Target, annotated as an N-methyl-D-aspartate receptor NMDAR2C subunit from Entomomonas (possibly a single domain): MNLQTRWLNSCQQLGVSPDQTIFIKLVNYYSQPDRHYHTLQYLQECFCYFDLVKDQAEMSPIIEMALWFHDAIYNVRGHNNEQLSAQWAAECLQSLKVAQSIIDEVQQLILVTDHQTIPKTIDEKIIVDIDLAILGATPQRYAEYEQQIRKEYSWVPYFLYKKKRKDVLKSFIKRPTIYQTAKLFNLLEQQARDNLNRII

Starting binder, a nanobody numbered sequentially rather than by an antibody scheme: QVQLVESGGGLVQPGRSLRLSCAASGYNVQYYRVAWYRQAPGKQRELVASIRESGKTNYADSVKGRFTISRDNGKNTVYLQMNSLKPEDTAVYYCNVGPTNYWGQGTQVTVSS

Here is the predicted structure of the unmutated complex.
């Protein structure tokens, strides 16, 4: 899928004129040299998974915008990336004259991707499932993802990285279900558990 | 800014029909779930009908076969066609977009002899 065309469509669905300056800034964020997983490829994968579950969405244009912005600000040494991404999304959407109530909904969807809040609405479940979809990728793609994440955290000593990584992965396995939407559960749940059990 | 405006309510005799309209600004309604709710005096607001982006519709059991939800994307408007009206359909009718808190102002429907 062509991301330029996707951006034009996302703006049209939201009811605003597309802004090329915002698109270029988004591309630049996802093209930063220290990004190995959180790249334009990652963004394309998120949209591919969204297209699979889009028929379950209640506010499709809002999920679209949240996906564009949710990892736009990604500093691996930072601890508030989702908040910073939501703030920047709000600034961009305000510049496009989007109604504040719509901006608030986009921000809420971005914030729920911190995985500390239990998603409550179907749209929140959709975006959280998309953010976790990589866990249920093919074994080959999952192994690549693990290497890509290690590269992004290359500044962390290996032993500490392995410990923290295992703790995060164990937290997913301990859940009754990793995925909350029927479509992504059926597609990805077993593969995700297979992938995670190989590592821990 | 977003706004939902309901219209088309009124006083009608049992067995007659009304068409409610929900005109939206700030939303491109074709891409959202839009729903009609109603609230009778002293009762909780209840779902009547909904239409999704795909065009899929759902109805409360009490209105199936009598009510039809539809959408005109060119007018950015969602309709509720209410046929074979009964006194128990008397309520204020509201439209709503998605699971949001954006409610219209409501339109009164009264079905009485």
């Amino acid at each position: 899928m062509n991301l330029q065309t996707r951006w034009l469509n996302s703006c049209q669905q939201l009811g605003v004129s597309p802004d090329q300056t915002i698109f270029i800034k988004l591309v630049n964020y996802y093209s930063q040299p220290d990004r190995h997983y959180h790249t334009l490829q990652y963004l394309q994968e998120c949209f591919c998974y969204f297209d699979l579950v889009k028929d379950q969405a209640e506010m499709s244009p809002i999920i679209e915008m949240a996906l564009w912005f949710h990892d736009a600000i990604y500093n691996v040494r930072g601890h508030n990336n989702e908040q910073l991404s939501a703030q920047w999304a709000a600034e961009c959407l305000q510049s496009l004259k989007v109604a504040q109530s719509i901006i608030d909904e986009v921000q809420q969807l971005i914030l729920v991707t911190d995985h500390q809040t239990i998603p409550k609405t179907i749209d929140e479940k959709i975006i959280v499932d998309i953010d976790l979809a990589i866990l249920g990728a093919t074994p080959q793609r999952y192994a690549e993802y693990e290497q890509q994440i290690r590269k992004e955290y290359s500044w962390v000593p290996y032993f500490l990285y392995k410990k923290k990584r295992k703790d995060v992965l164990k937290s997913f396995i301990k859940r009754p279900t990793i995925y909350q939407t029927a479509k992504l559960f059926n597609l990805l749940e077993q593969q995700a558990r297979d992938n995670l059990n190989r590592i821990i | 800014q977003v706004q939902l405006v309901e219209s088309g309510g009124g006083l009608v005799q049992p067995g007659r029909s009304l068409r409610l309209s929900c005109a939206a600004s700030g939303y491109n309604v074709q891409y959202y779930r839009v729903a009609w709710y109603r609230q009778a005096p002293g009762k909780q607001r209840e779902l009547v009908a909904s239409i999704r982006e795909s065009g899929k519709t759902n109805y409360a059991d009490s209105v199936k076969g009598r009510f039809t939800i539809s959408r005109d994307n060119g007018k950015n408007t969602v309709y509720l066609q209410m046929n074979s009206l009964k006194p128990e359909d008397t309520a204020v009718y509201y439209c709503n977009v998605g699971p949001t808190n954006y409610w219209g102002q409501g339109t009164q429907v009264t079905v009485s002899s």

The site centers on the target's A57–M59 loop and the helical residues beside it, flanked by helices carrying Q12 and Q13, and S101, I102 and E105. The nanobody reaches it with all three binding loops (CDRs) and its framework residue V2.

All structures and outcomes here are computed, not measured, so real binding may differ. Each mutant is built on and compared with the best design so far, called the reference.

## Mutant 1: Y31F/G98A

The short version for Y31F/G98A: much worse predicted binding. In CDR1, Y31 hydrogen-bonds to target Q12 and rests against Q13 and P61. Phenylalanine keeps the ring but lacks the hydroxyl, while alanine adds a methyl where CDR3's G98 grazes target E58 and M59. Either could matter, but the model cannot place this mutant reliably.

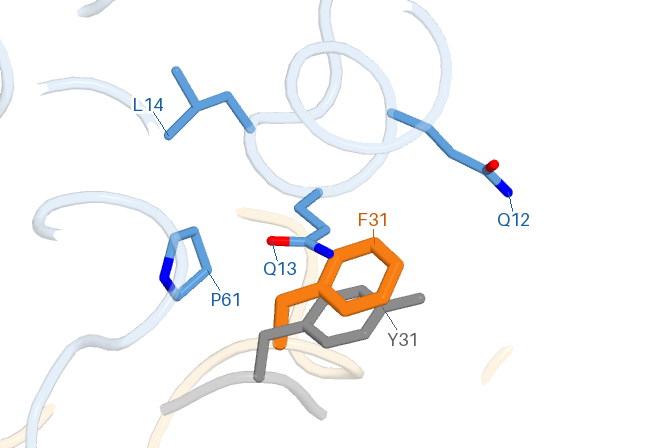
Y31F near target Q12, Q13 and P61, with the old side chain gray, the new one orange and target residues blue. The close-ups each come from a single predicted structure, whose polar contacts are dashed; only those that persist from model to model count as bonds in the text.

## Mutant 2: Q30E

Here's the deal with Q30E: it is predicted to bind far worse. Q30, in CDR1, has no stable hold on the target, and the mutant has no dependable pose. The mutation adds a negative charge, but the contacts don't explain the drop.

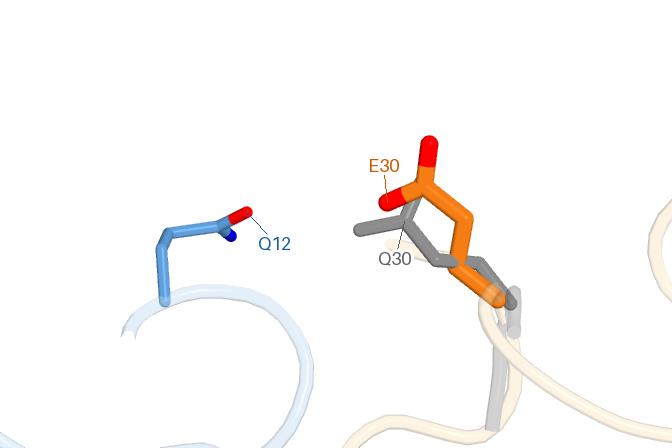
Q30E overlaid on the reference pose, near target Q12.

## Mutant 3: G26Y/R52G

Predicted binding after G26Y/R52G falls far below the reference. CDR2's R52 forms a salt bridge with target E58 and a hydrogen bond to A57's backbone, neither of which a glycine can replace. Tyrosine meanwhile adds bulk where G26 brushes target I102. No clear pose emerges to separate the effects.

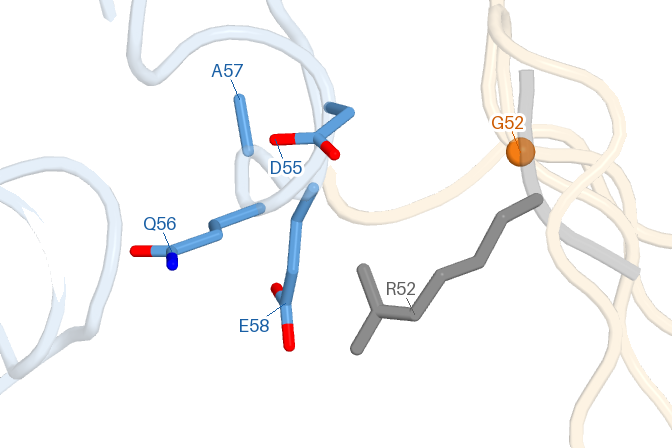
R52G beside target D55, A57 and E58.

## Mutant 4: Y31G/R52H/Y102N

With Y31G/R52H/Y102N, the nanobody is expected to bind much less tightly. It gives up Y31's ring and CDR3's Y102 ring, which lies against target S101. Histidine, shorter than arginine and mostly neutral, is probably a poor partner for target E58, though the placement is too uncertain to tell.

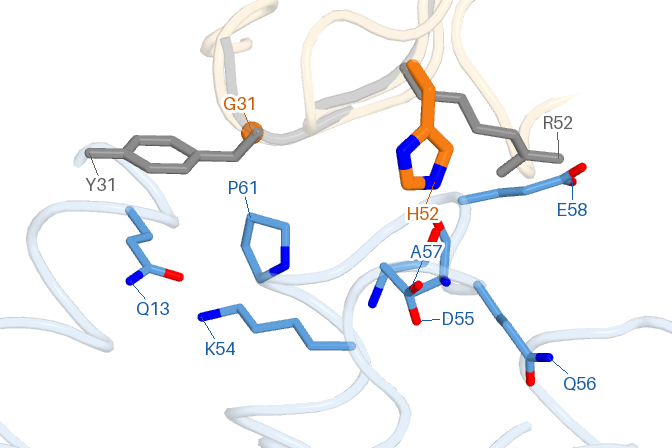
R52H and Y31G overlaid on the reference pose, with target Q13, A57, E58 and P61.

## Mutant 5: G26K/Y102F

Against the reference, G26K/Y102F comes out far worse in the prediction, with no settled pose. Phenylalanine could in principle preserve Y102's packing against target S101. Lysine puts a long, charged chain near the target's hydrophobic I102 and sacrifices glycine's flexibility, but neither mutation is tested alone.

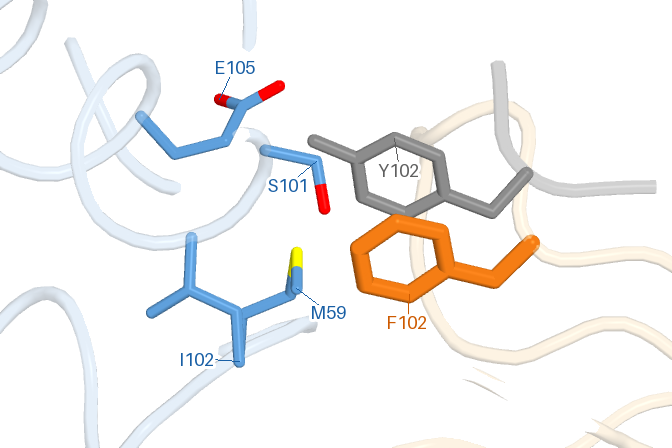
Y102F near target S101, I102 and E105.

## Mutant 6: Y31N/Y32W/G98A

Under Y31N/Y32W/G98A, the modeled interaction is strongly disfavored. CDR1's Y32 nestles against target M59, P61 and I62, where tryptophan may be too large. Asparagine also removes Y31's ring, and alanine could crowd the target loop. Without a trustworthy pose, these remain guesses.

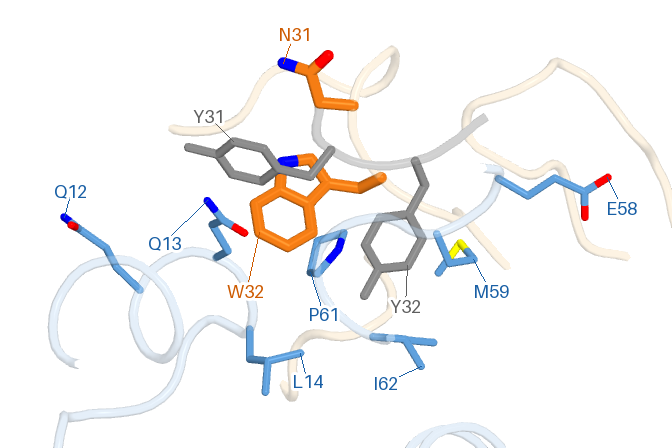
Y32W and Y31N among target Q12, Q13, M59, P61 and I62.

## Mutant 7: Y31E

The short version for Y31E: it is predicted to bind much more weakly, with no reliable pose. This time position 31 changes alone. Glutamate can accept hydrogen bonds but offers no flat face to target Q13 and P61, suggesting that this spot prefers tyrosine's neutral ring to a charge.

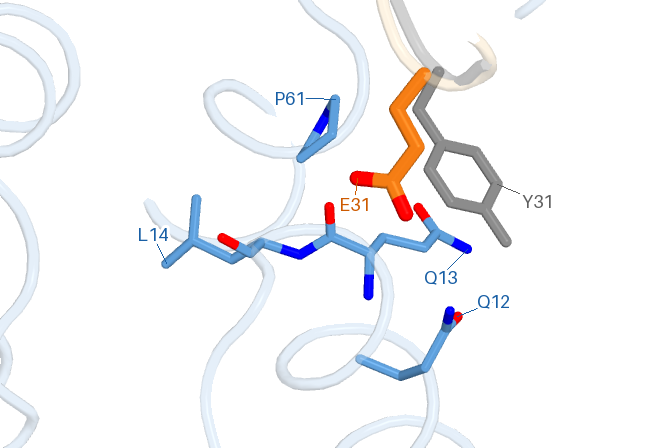
Y31E overlaid on the reference pose, beside target Q12, Q13 and P61.

## Mutant 8: Y27F/R52S

Here's the deal with Y27F/R52S: predicted binding is far worse. Phenylalanine should still be able to lean on target I102 as CDR1's Y27 does, whereas serine lacks the reach and charge to pair with target E58. Chemistry points toward R52S, but there is no convincing pose to confirm it.

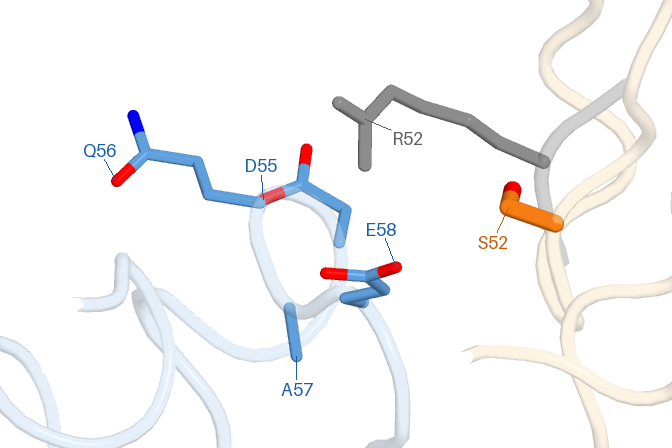
R52S beside target D55, A57 and E58.

## Mutant 9: E53V

Binding after E53V is computed to be far poorer than the reference's. E53, in CDR2, hydrogen-bonds to target S60, which valine's branched hydrocarbon cannot do. The mutant finds no firm placement, so this position plausibly needs a polar tip.

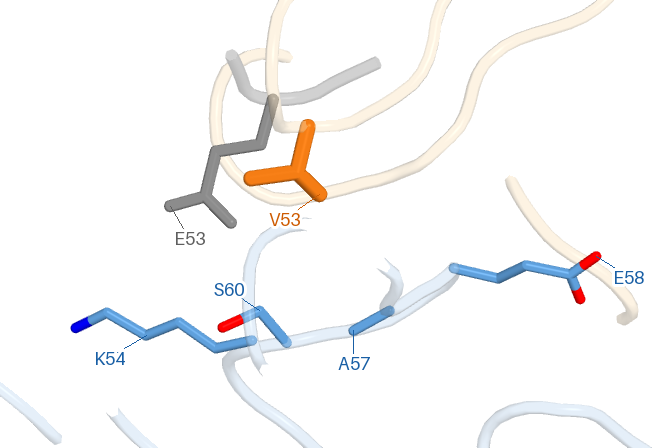
E53V near target K54, E58 and S60.

## Mutant 10: Y27F/Y32F/R52D

With Y27F/Y32F/R52D, the nanobody is expected to bind far less tightly. The rings facing target I102 and M59 lose only their hydroxyls, but R52D turns attraction to target E58 into likely repulsion. That is the obvious suspect, although the pose is unresolved.

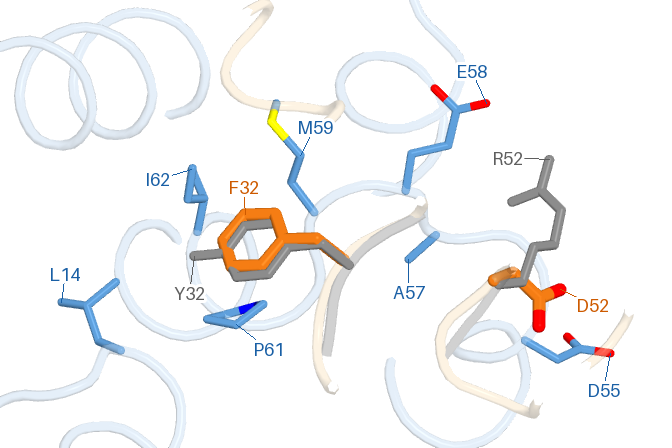
Y32F and R52D overlaid on the reference pose, with target E58, M59, P61 and I62.

## Mutant 11: P99G

Against the reference, P99G comes out better in the prediction. CDR3's P99 presses against target E58 and M59, while glycine only skims E58. Elsewhere, binder Q1 and N28 gain hydrogen bonds to the backbones of target Q100 and Q12, respectively. Removing the rigid proline may let the whole nanobody settle more comfortably. P99G joins the reference.

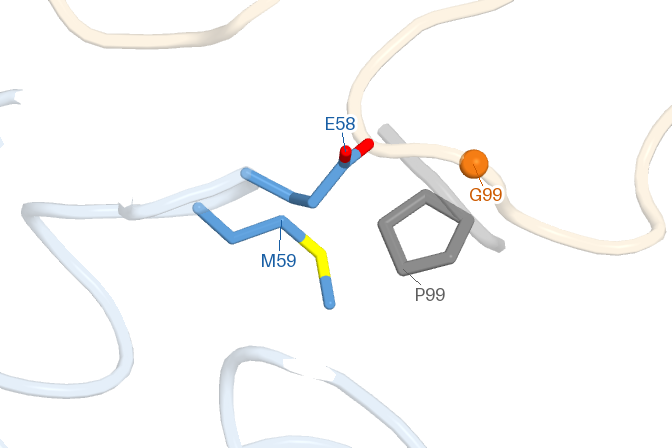
P99G beside target E58 and M59.

## Mutant 12: Y27F/S54D/G98K

Under Y27F/S54D/G98K, the predicted interaction is heavily disfavored. CDR2's S54 hydrogen-bonds to target D55, so aspartate there would set two acids together. Lysine may not fit at position 98, and Y27F again trims the ring beside target I102. The pose is too doubtful to assign blame.

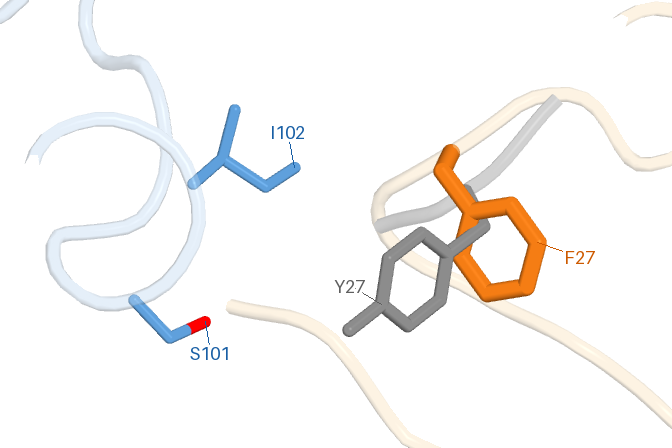
Y27F overlaid on the reference pose, near target S101 and I102.

## Mutant 13: N28E/G99T/T100A

The short version for N28E/G99T/T100A: worse predicted binding. E28 loses N28's hydrogen bond to the target Q12 backbone and just grazes Q13. T99 now sits against target E58 and T121, and A100 against M59, which T100 only brushed. Binder Y31 gains a backbone hydrogen bond to target S60, but binder Q1 loses its bond to target Q100. The added packing apparently fails to offset the losses.

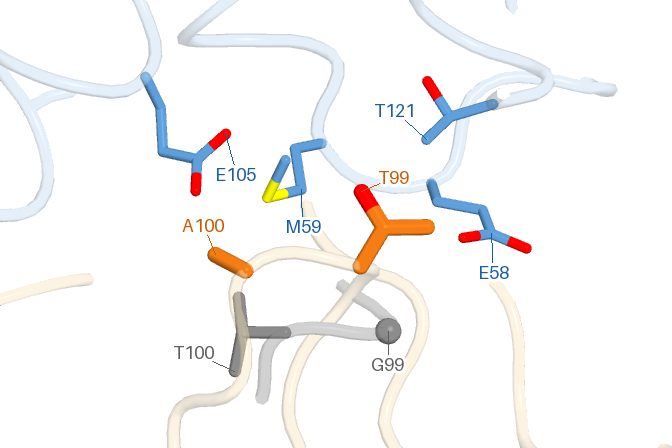
G99T and T100A with target E58, M59, E105 and T121.

## Mutant 14: Y27G/Y31L/R33K

Here's the deal with Y27G/Y31L/R33K: it is predicted to bind much worse, with no credible pose. CDR1's R33 holds target E58 through a salt bridge, packing and a backbone-to-backbone hydrogen bond. Lysine keeps the charge but not arginine's broad, flat tip. The rings against target I102 and P61 disappear too, so R33K cannot be judged alone.

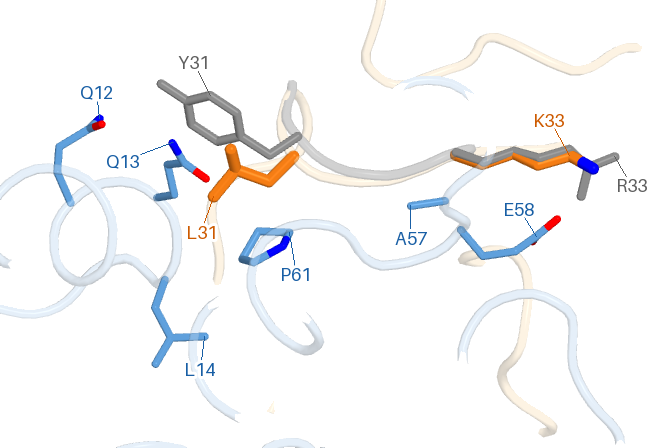
Y31L and R33K overlaid on the reference pose, with target Q12, Q13, E58 and P61.

## Mutant 15: N28I/Q30E/T100R

Predicted binding after N28I/Q30E/T100R is better than the reference's. Where T100 hardly reached target M59 and E105, R100 lies against both and forms salt bridges with E58, E105 and D123. I28 trades a hydrogen bond to the target Q12 backbone for packing against G15. E30 makes no lasting contact, and Q30E, so costly alone, is tolerated in this company.

An arginine among acids is an appealing explanation, though its contribution isn't isolated. All three mutations carry forward.

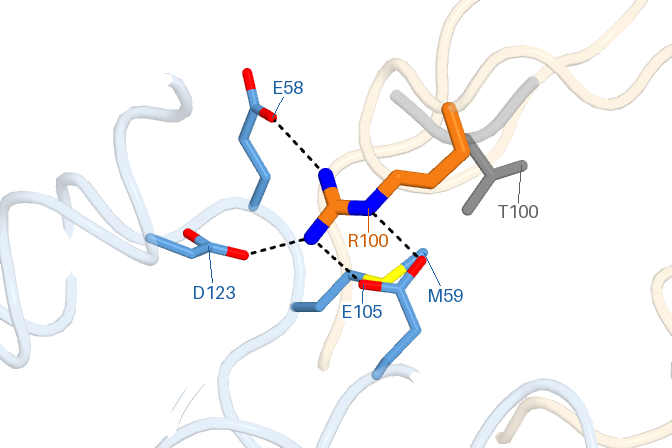
T100R among target E58, M59, E105 and D123.

## Mutant 16: G98F/R100D

With G98F/R100D, the nanobody is expected to bind far more weakly, and its placement becomes uncertain. Aspartate would face the target acids that R100 pairs with, while phenylalanine puts a large ring close to target E58 and M59. Repulsion, crowding or both could be responsible.

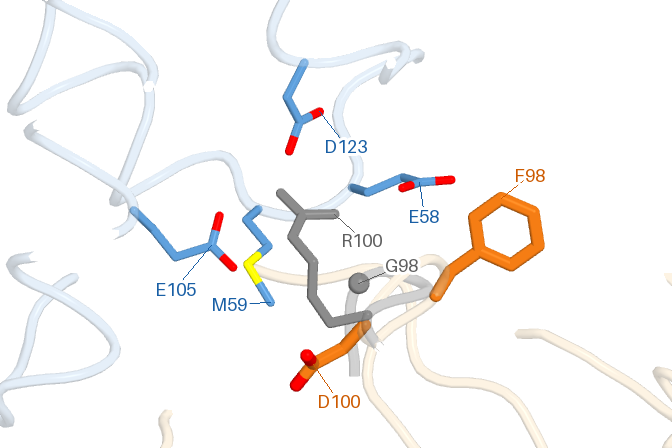
R100D and G98F overlaid on the reference pose, with target E58, M59, E105 and D123.

## Mutant 17: E53Q/Y102D

Against the reference, E53Q/Y102D comes out better in the prediction. Q53 keeps the hydrogen bond to target S60 and adds packing against K54. Position 102 has no persistent target contact before or after.

Binder R52 moves its hydrogen bond from the backbone of target A57 to that of D55, which it also leans on, and binder S54 adds a backbone bond to D55. Binder Y32 lets go of target I62, and R100 loses its salt bridge to E58. A neutral glutamine may help CDR2 approach the acidic D55, though Y102D could also contribute. Both mutations are kept.

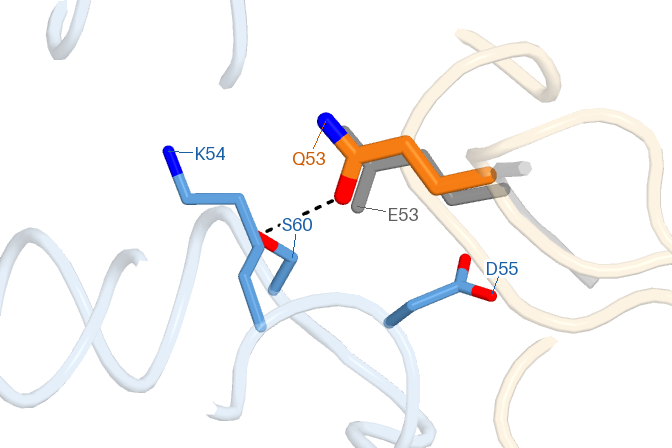
E53Q beside target K54, D55 and S60.

## What the target wants

The best design carries N28I/Q30E/E53Q/P99G/T100R/Y102D. It has a confidently modeled interface and is predicted to bind far better than the start: QVQLVESGGGLVQPGRSLRLSCAASGYIVEYYRVAWYRQAPGKQRELVASIRQSGKTNYADSVKGRFTISRDNGKNTVYLQMNSLKPEDTAVYYCNVGGRNDWGQGTQVTVSS

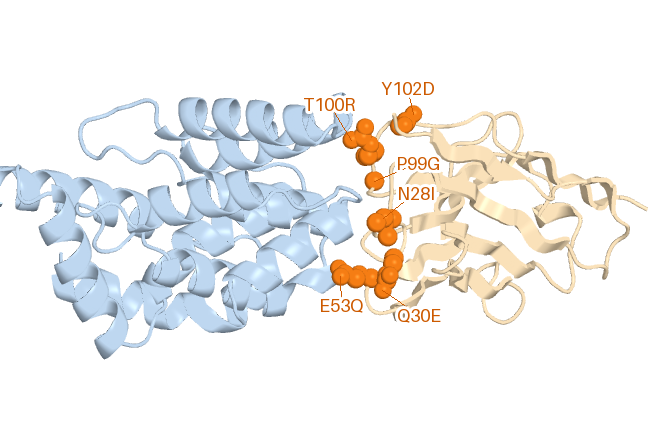
The final complex, target pale blue and binder pale orange, with side chains that differ from the start as orange spheres.

The predictions favor arginines facing the target's acids: R33 at E58, R52 at D55 and R100 at E105. Around target Q13, M59 and P61, they favor keeping binder Y31 and Y32, with I28 against target G15 and V2 against I102 at the edges. CDR2 appears to need polar, neutral side chains, Q53 for target S60 and S54 for D55. In CDR3, glycine beats proline at 99, where its backbone ends up bonded to target E58.

The predictions argue against acids at binder positions 31, 52, 54 and 100, valine at 53, and side chains at 26 or 98. Of these, only Y31E and E53V are tested alone, so the other warnings are less certain.